# Side-chain replacements in a minibinder for the exodeoxyribonuclease VII small subunit

The helical site on the exodeoxyribonuclease VII small subunit from an Omnitrophica bacterium posed a mixed chemical problem. Its leucines, isoleucines and valines lay among acidic and basic residues, so a binder had to cover a long nonpolar surface while leaving the charges paired or exposed to water. Nothing was measured in a laboratory: every structure and outcome was computed.

Target sequence: MSDEIKYREAVEQLDEIIAQIENDDIDVDELGQRVKEAVNLLRLCKAKIDKAELEVKQVVEDLAKEHKENG

Starting 94-residue minibinder: ESSSSFSPPSPLSRVQDALISAKENAIFRIFSRALRLYRRLREKGSDSYEIAYLAILEIAEENGADYDAVLEIIENEDESPEEAAERILELIRQ

Modelled complex:
């Protein structure tokens, strides 16, 4: 379920946490947990970038092979 | 265009270039936010800055950036988070 949040949504959630820190809207007792959540969002974003890059590189390689084989 | 076979960009090549640019923009956005998070936590005196600091190093190394070079960028607070993120992106491009 939560594994399906989009890159854009993860960035928006990250921005919300940063803004809350800047505005002192987070209790000091909860700050550590909110920072851990922000770091997990960073990792999620990185993973989504890597997955997208890999998938597109594979498609491009497959299309290039089809072009060579038809020649 | 009458000259069709001399090196014009193919549709496939244009897709590849657009994706490289999109990836670089996405990575820049991650690092600028991570650096902004780190600096805000430093400004507030929160020990949690260490978590943000380590995340920046981890993500940059996973992208092939040199650890010591990234460390120097993170610790140089004379630059904006965006300027620092661009420097990390340049390390990843290598």

The starting binder met the target with two helices. Helix 1 ran from Leu12, beside target Val60 and Leu63, to Lys44, beside target Ile21 and Asp24. Its lysines and arginines formed salt bridges with target Asp15, Glu22, Asp24 and Glu53. Helix 2 lay along the target from Val35 to Lys46. Each variant was made from, and compared with, the best design at that point, called the template. All replacements were in the binder.

## Variant 1: Arg39Ala

Arg39Ala ranked better and became the template. Neither the arginine nor the alanine at this helix 1 position made a lasting contact with the target, so the contacts did not explain the gain. Alanine favors helical structure, and an indirect effect through the binder's own fold was one possibility.

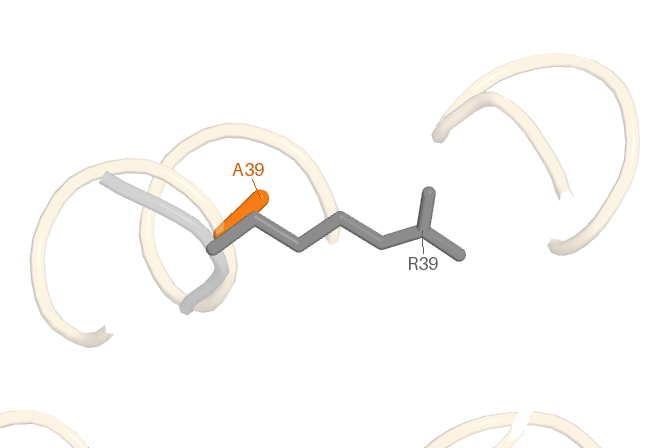
Arg39Ala, with the old side chain in gray and the new one in orange; target residues, blue in close-ups, were too distant to be drawn. Only one of the repeated predictions is pictured each time, with dashes for its possible hydrogen bonds; the text counts only contacts that most of the models share.

## Variant 2: Ala34Val

Ala34Val was computed to be unfavorable and was discarded. Ala34, in helix 1, rested against target Leu42, and valine met the same residue without finding another partner. Its branched side chain may have crowded a space suited to a methyl group, and valine is also less at home in a helix.

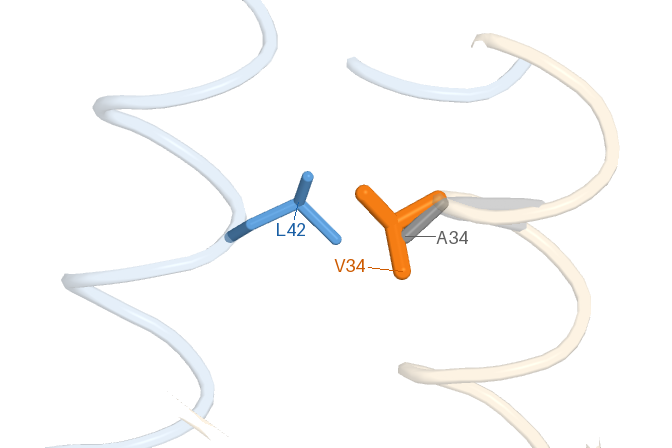
Ala34Val beside target Leu42.

## Variant 3: Ile51Phe

Ile51Phe left the ranking about the same, and the template was kept. In helix 2, isoleucine lay against target Val35, Lys36 and Val39, whereas phenylalanine retained Val35 and Lys36 but lost Val39. This patch appeared to accept an aromatic ring without rewarding its extra bulk.

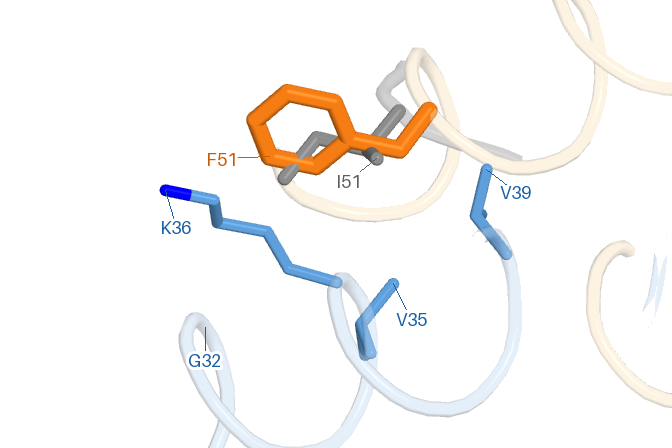
Ile51Phe with target Gly32, Val35, Lys36 and Val39.

## Variant 4: Pro8Phe and Arg40Ser

Together, Pro8Phe and Arg40Ser were computed to be neutral and were not adopted. Loop position 8 had no settled target contact with either side chain. In helix 1, Arg40 had formed a salt bridge with target Glu22, while the short serine only grazed target Ile21 and Glu22. The backbone hydrogen bond from binder Ala26 to target Tyr7 also disappeared. Both polar links therefore seemed dispensable in this setting.

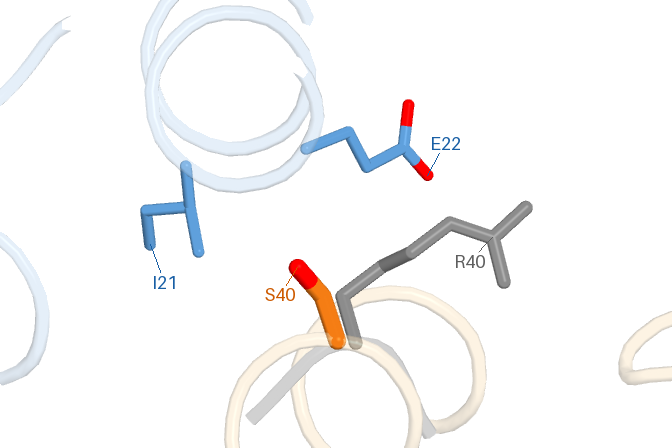
Arg40Ser near target Ile21 and Glu22.

## Variant 5: Leu19Ser and Ser48Asp

With Leu19Ser and Ser48Asp, the modelled interface improved, and both replacements entered the template. Position 19 in helix 1 still touched target Val56, and position 48 in helix 2 still touched target Val35. The aspartate gained no salt bridge. These unchanged partners offered no explanation for the benefit of more polar side chains beside valines, and neither replacement could be credited separately.

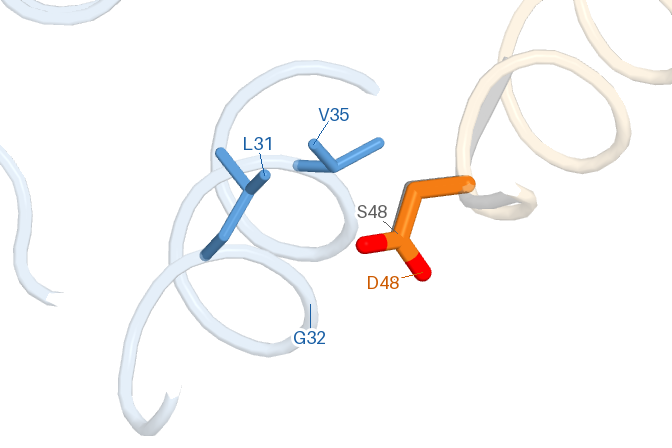
Ser48Asp with target Leu31, Gly32 and Val35.

## Variant 6: Ala55Val

Ala55Val ranked about level with the template and was set aside. Alanine in helix 2 contacted target Val39, and valine extended that contact to target Leu42. However, binder Ile51 lost its hold on target Val35 and Lys36. The larger side chain may simply have traded packing in one place for packing in another.

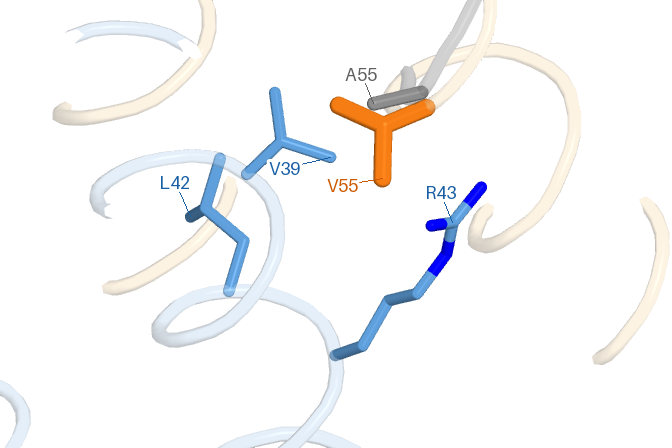
Ala55Val with target Val39, Leu42 and Arg43.

## Variant 7: Leu12Ile

The modelled interface was neither better nor worse with Leu12Ile, so leucine stayed. Early in helix 1, Leu12 lay against target Leu63 and Ala64, while its isomer reached only Leu63. Keeping a nonpolar side chain on that leucine was apparently sufficient at this end of the site.

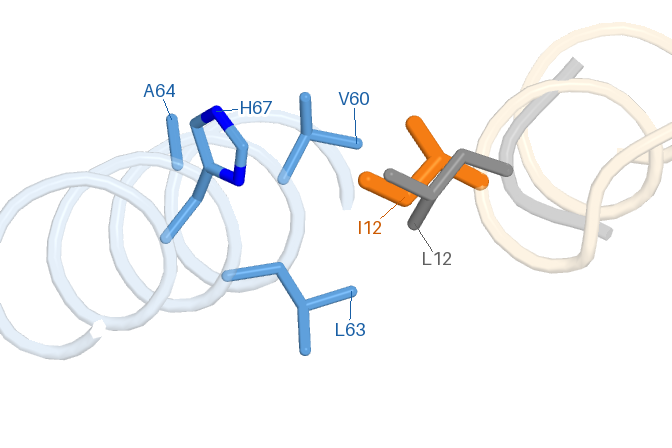
Leu12Ile with target Val60, Leu63, Ala64 and His67.

## Variant 8: Ile27Leu

Ile27Leu was computed to be favorable and was carried forward. Both side chains at this helix 1 position leaned on target Ile49, so no new partner accounted for the gain. Leucine branches farther from the backbone than isoleucine, which may have given a better fit against Ile49 or a more stable helix.

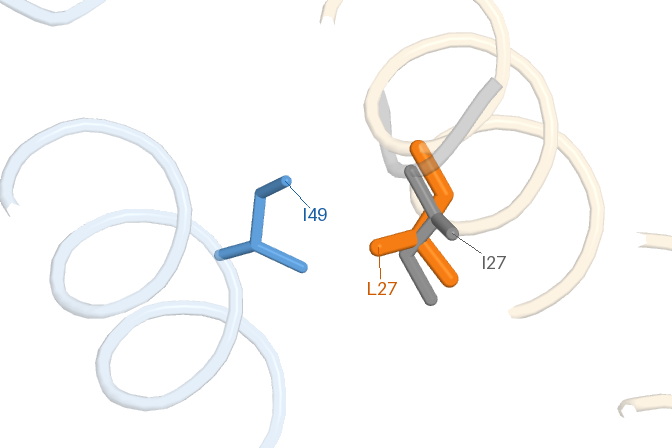
Ile27Leu beside target Ile49.

## Variant 9: Glu72Ala

Glu72Ala made no appreciable difference to the ranking and was not retained. Position 72 sat in helix 3, and neither residue engaged the target steadily. The result was consistent with a charge that lay outside the interface and contributed little to it.

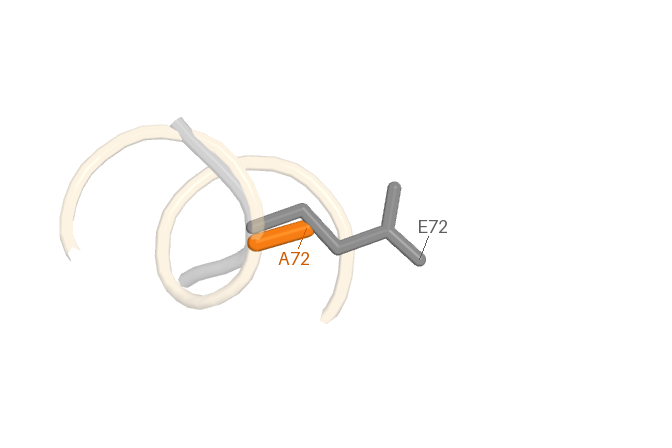
Glu72Ala, with no target residue near enough to be drawn.

## Variant 10: Ile30Leu and Ile59Met

Combining Ile30Leu with Ile59Met gave about the same rank, leaving the template unchanged. In helix 1, position 30 kept target Cys45 and Lys46 but exchanged Tyr7 for Leu42. In helix 2, methionine preserved the contacts of Ile59 with target Leu42 and Lys46.

Elsewhere, target Lys46 gained a contact with binder Leu27 and a hydrogen bond with binder Asn63. Binder Ala26 lost both its packing and its backbone hydrogen bond with target Tyr7, and binder Arg33 lost target Val11. These gains and losses may have offset one another.

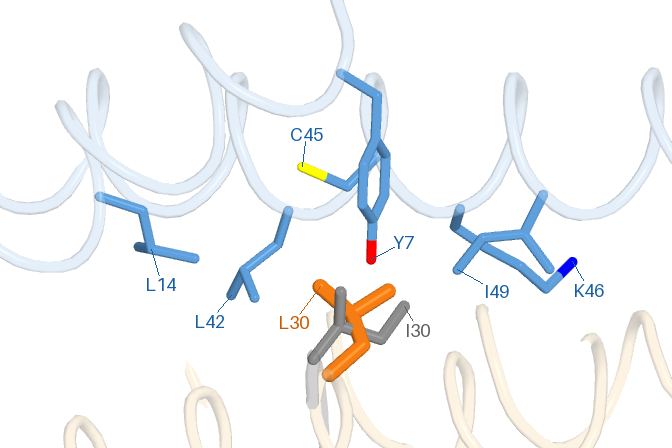
Ile30Leu among target Tyr7, Leu14, Leu42, Cys45, Lys46 and Ile49.

## Variant 11: Ile59Met and Glu62Gln

Ile59Met with Glu62Gln was computed to be neutral, and neither was kept. Methionine again covered target Leu42 and Lys46. One turn along helix 2, the salt bridge from Glu62 to target Lys46 became a hydrogen bond from glutamine, and binder Asn63 also bonded to that lysine. Neutral amides seemed able to stand in for the charged partner.

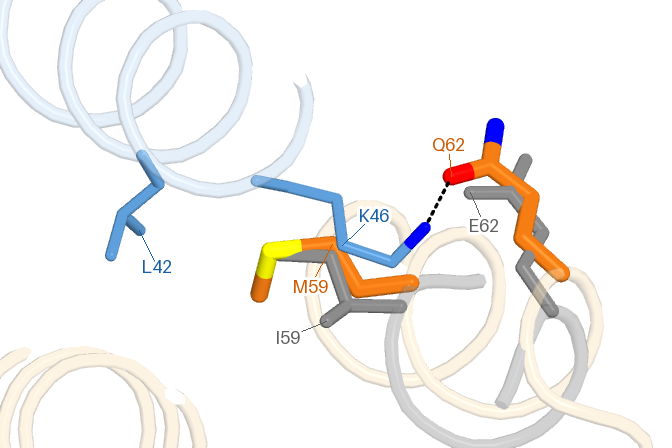
Ile59Met and Glu62Gln with target Leu42 and Lys46.

## Variant 12: Leu37Ser and Glu62Pro

Leu37Ser with Glu62Pro ranked far worse and was rejected. In the template, Leu37 of helix 1 covered target Ile18, and Glu62 of helix 2 paired with target Lys46. The variant could not be placed reliably on the target, so its contacts were unknown. Serine removed nonpolar surface, and proline, which lacks a backbone amide hydrogen, may have disrupted helix 2. Either or both could have caused the decline.

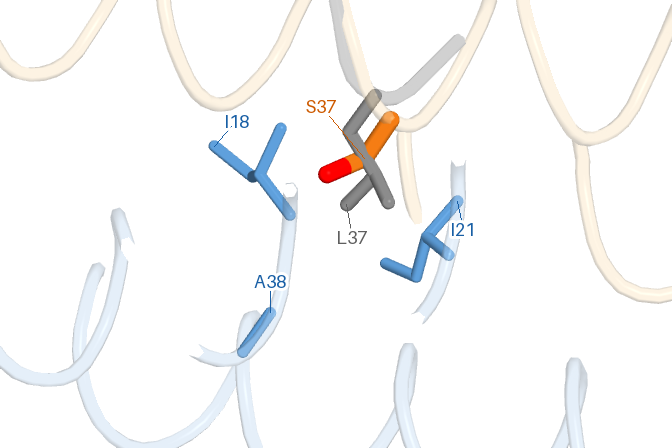
Leu37Ser with target Ile18, Ile21 and Ala38.

## Variant 13: Pro8Phe

On its own, Pro8Phe left the rank essentially unchanged and was not adopted. As in variant 4, neither proline nor phenylalanine in this loop held a persistent contact with the target. The aromatic ring apparently had no target surface to cover.

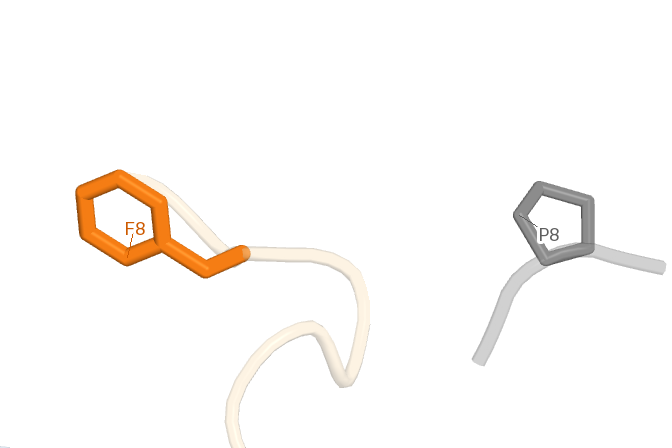
Pro8Phe, with the old binder overlaid on the new pose and no target residue close enough to be drawn.

## Variant 14: Val15Ile

Val15Ile ranked on a par with the template, which kept its valine. Val15 in helix 1 sat against target Val60, whereas isoleucine only brushed target Val56 and Val60. The exact fit at this position seemed to matter little between these similar side chains.

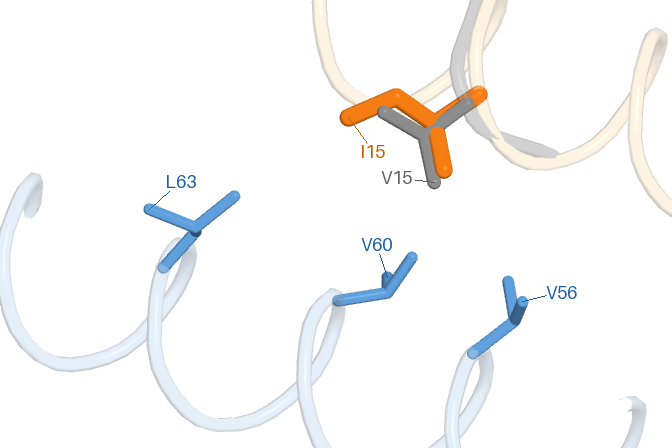
Val15Ile with target Val56, Val60 and Leu63.

## Variant 15: Arg29Tyr and Arg36Met

The modelled interface deteriorated with Arg29Tyr and Arg36Met, and both helix 1 replacements were dropped. Arg29 had only skimmed target Tyr7 and Val11, while tyrosine settled against Val11 and formed a hydrogen bond with target Asp15. Methionine kept the contact of Arg36 with target Ile18, and binder Lys23 gained target Ile49.

Against these additions, target Tyr7 lost its hydrogen bond to the backbone of binder Ala26 and its contact with binder Ile30, and binder Arg33 lost target Val11. Similar losses had been tolerated in variant 10, so the removal of positive charge near an acidic stretch of the target may also have mattered. The two replacements were not tested separately.

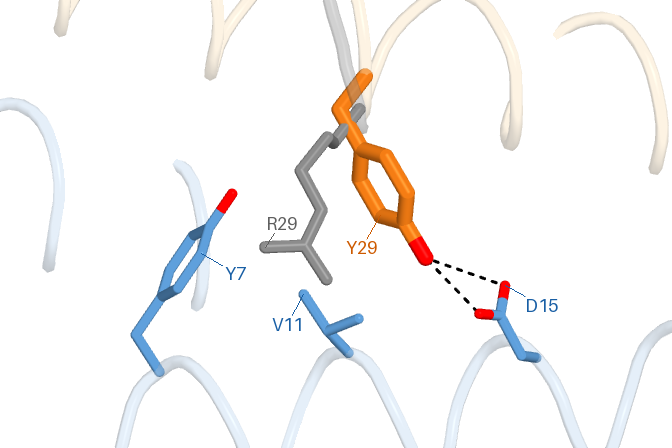
Arg29Tyr with target Tyr7, Val11 and Asp15.

## Variant 16: Arg33Asn

Arg33Asn was computed to be strongly unfavorable, and arginine was retained. From helix 1, Arg33 stretched across target Val11, Leu14, Asp15 and Ile18 and formed a salt bridge with Asp15. Asparagine still touched Leu14 and Ile18, but it lost Val11 and offered Asp15 only a hydrogen bond.

Neighboring contacts shifted as well. Binder Arg29 took up target Val11, target Ile49 exchanged binder Leu27 for Lys23 and Ile30, and target Tyr7 lost its contact with binder Ile30 and its hydrogen bond to binder Ala26. Arginine probably suited this spot because it combined a long aliphatic stem for the nonpolar residues with a charged tip for the aspartate.

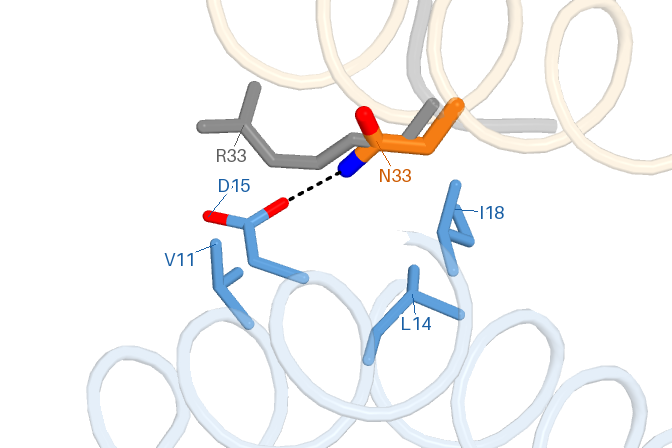
Arg33Asn with target Val11, Leu14, Asp15 and Ile18.

## Variant 17: Ala34Asn

With Ala34Asn, the modelled interface deteriorated sharply, and the template stood. Asparagine remained against target Leu42, as alanine had been. Binder Ile30 gained target Leu42 and lost target Tyr7, while binder Leu27 lost target Ile49. Taken with Ala34Val, this suggested a tight nonpolar space in which added bulk was costly and a polar amide, shielded from water, was costlier still.

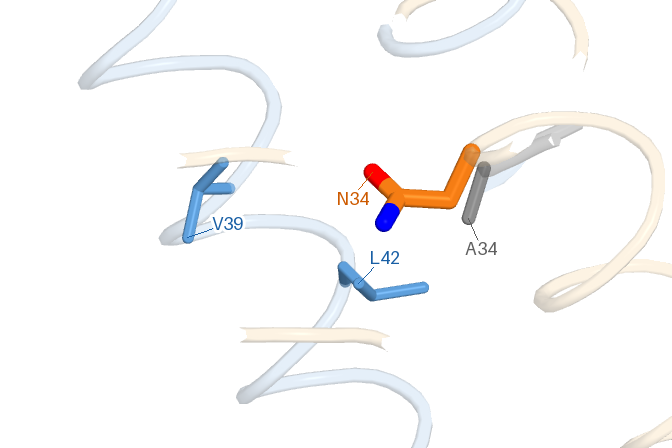
Ala34Asn with target Val39 and Leu42.

## Variant 18: Arg33His and Glu58Asp

The pairing of Arg33His and Glu58Asp ranked worse and was not kept. Histidine touched target Leu14, Asp15 and Ile18 but lacked arginine's contact with Val11 and its salt bridge to Asp15. In helix 2, Glu58 had formed a salt bridge with target Arg43, which the shorter aspartate scarcely reached.

Other binder residues filled in: Arg29 met target Val11, Arg36 paired with target Asp15, and Ile59 contacted target Arg43. This compensation may have kept the decline smaller than with Arg33Asn. The result fitted a preference for arginine at position 33, although the share due to Glu58Asp was unknown.

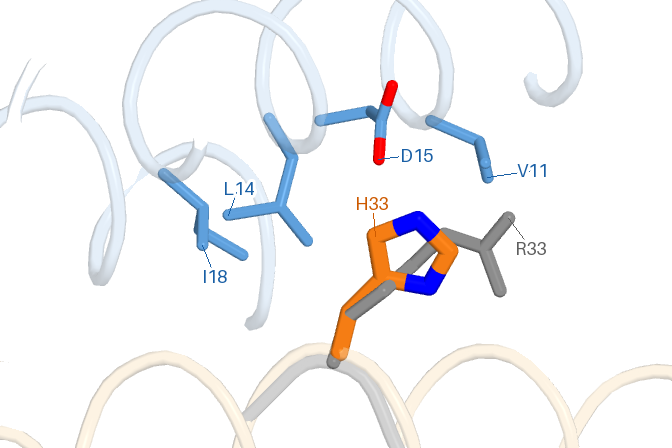
Arg33His with target Val11, Leu14, Asp15 and Ile18.

## The final design

The best design overall was variant 8, which carried Leu19Ser, Ile27Leu, Arg39Ala and Ser48Asp. It ranked far better than the starting design, and its interface was predicted with confidence.

Final sequence: ESSSSFSPPSPLSRVQDASISAKENALFRIFSRALRLYARLREKGSDDYEIAYLAILEIAEENGADYDAVLEIIENEDESPEEAAERILELIRQ

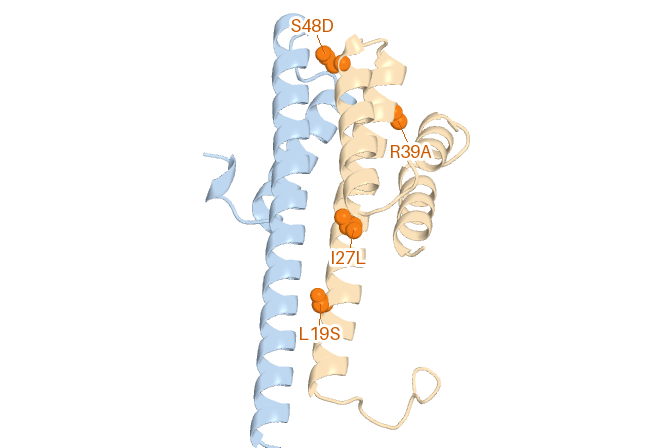
The final complex, with the target in pale blue, the binder in pale orange and the side chains that differed from the start as orange spheres.

## What the predictions favored against this target

The predictions favored two helices covering the target's aliphatic surface, with charged partners alongside. The clearest preferences lay in the middle of binder helix 1: arginine at 33 to span target Val11, Leu14 and Ile18 and pair with Asp15, a small alanine at 34 against target Leu42, and leucine over isoleucine at 27 against target Ile49. Alanine at binder position 39, and Ser19 together with Asp48, were also favored, for reasons the contacts did not reveal.

Binder positions 12, 15, 30, 51, 55 and 59 supplied nonpolar contacts and accepted the other nonpolar side chains tried, without gain. In paired replacements, the salt bridges from binder Arg40 and Glu62 could be given up with little effect. Those from binder Lys23 to target Glu53 and from binder Lys44 to target Asp24 were present in the final design but were never tested by replacement.

The predictions argued most directly against a larger or polar side chain at binder position 34 and a short, neutral one at 33. On the less specific evidence of paired replacements, they also argued against removing the arginines at 29 and 36 together, shortening Glu58 while replacing Arg33, and combining a small polar residue at 37 with a proline in helix 2.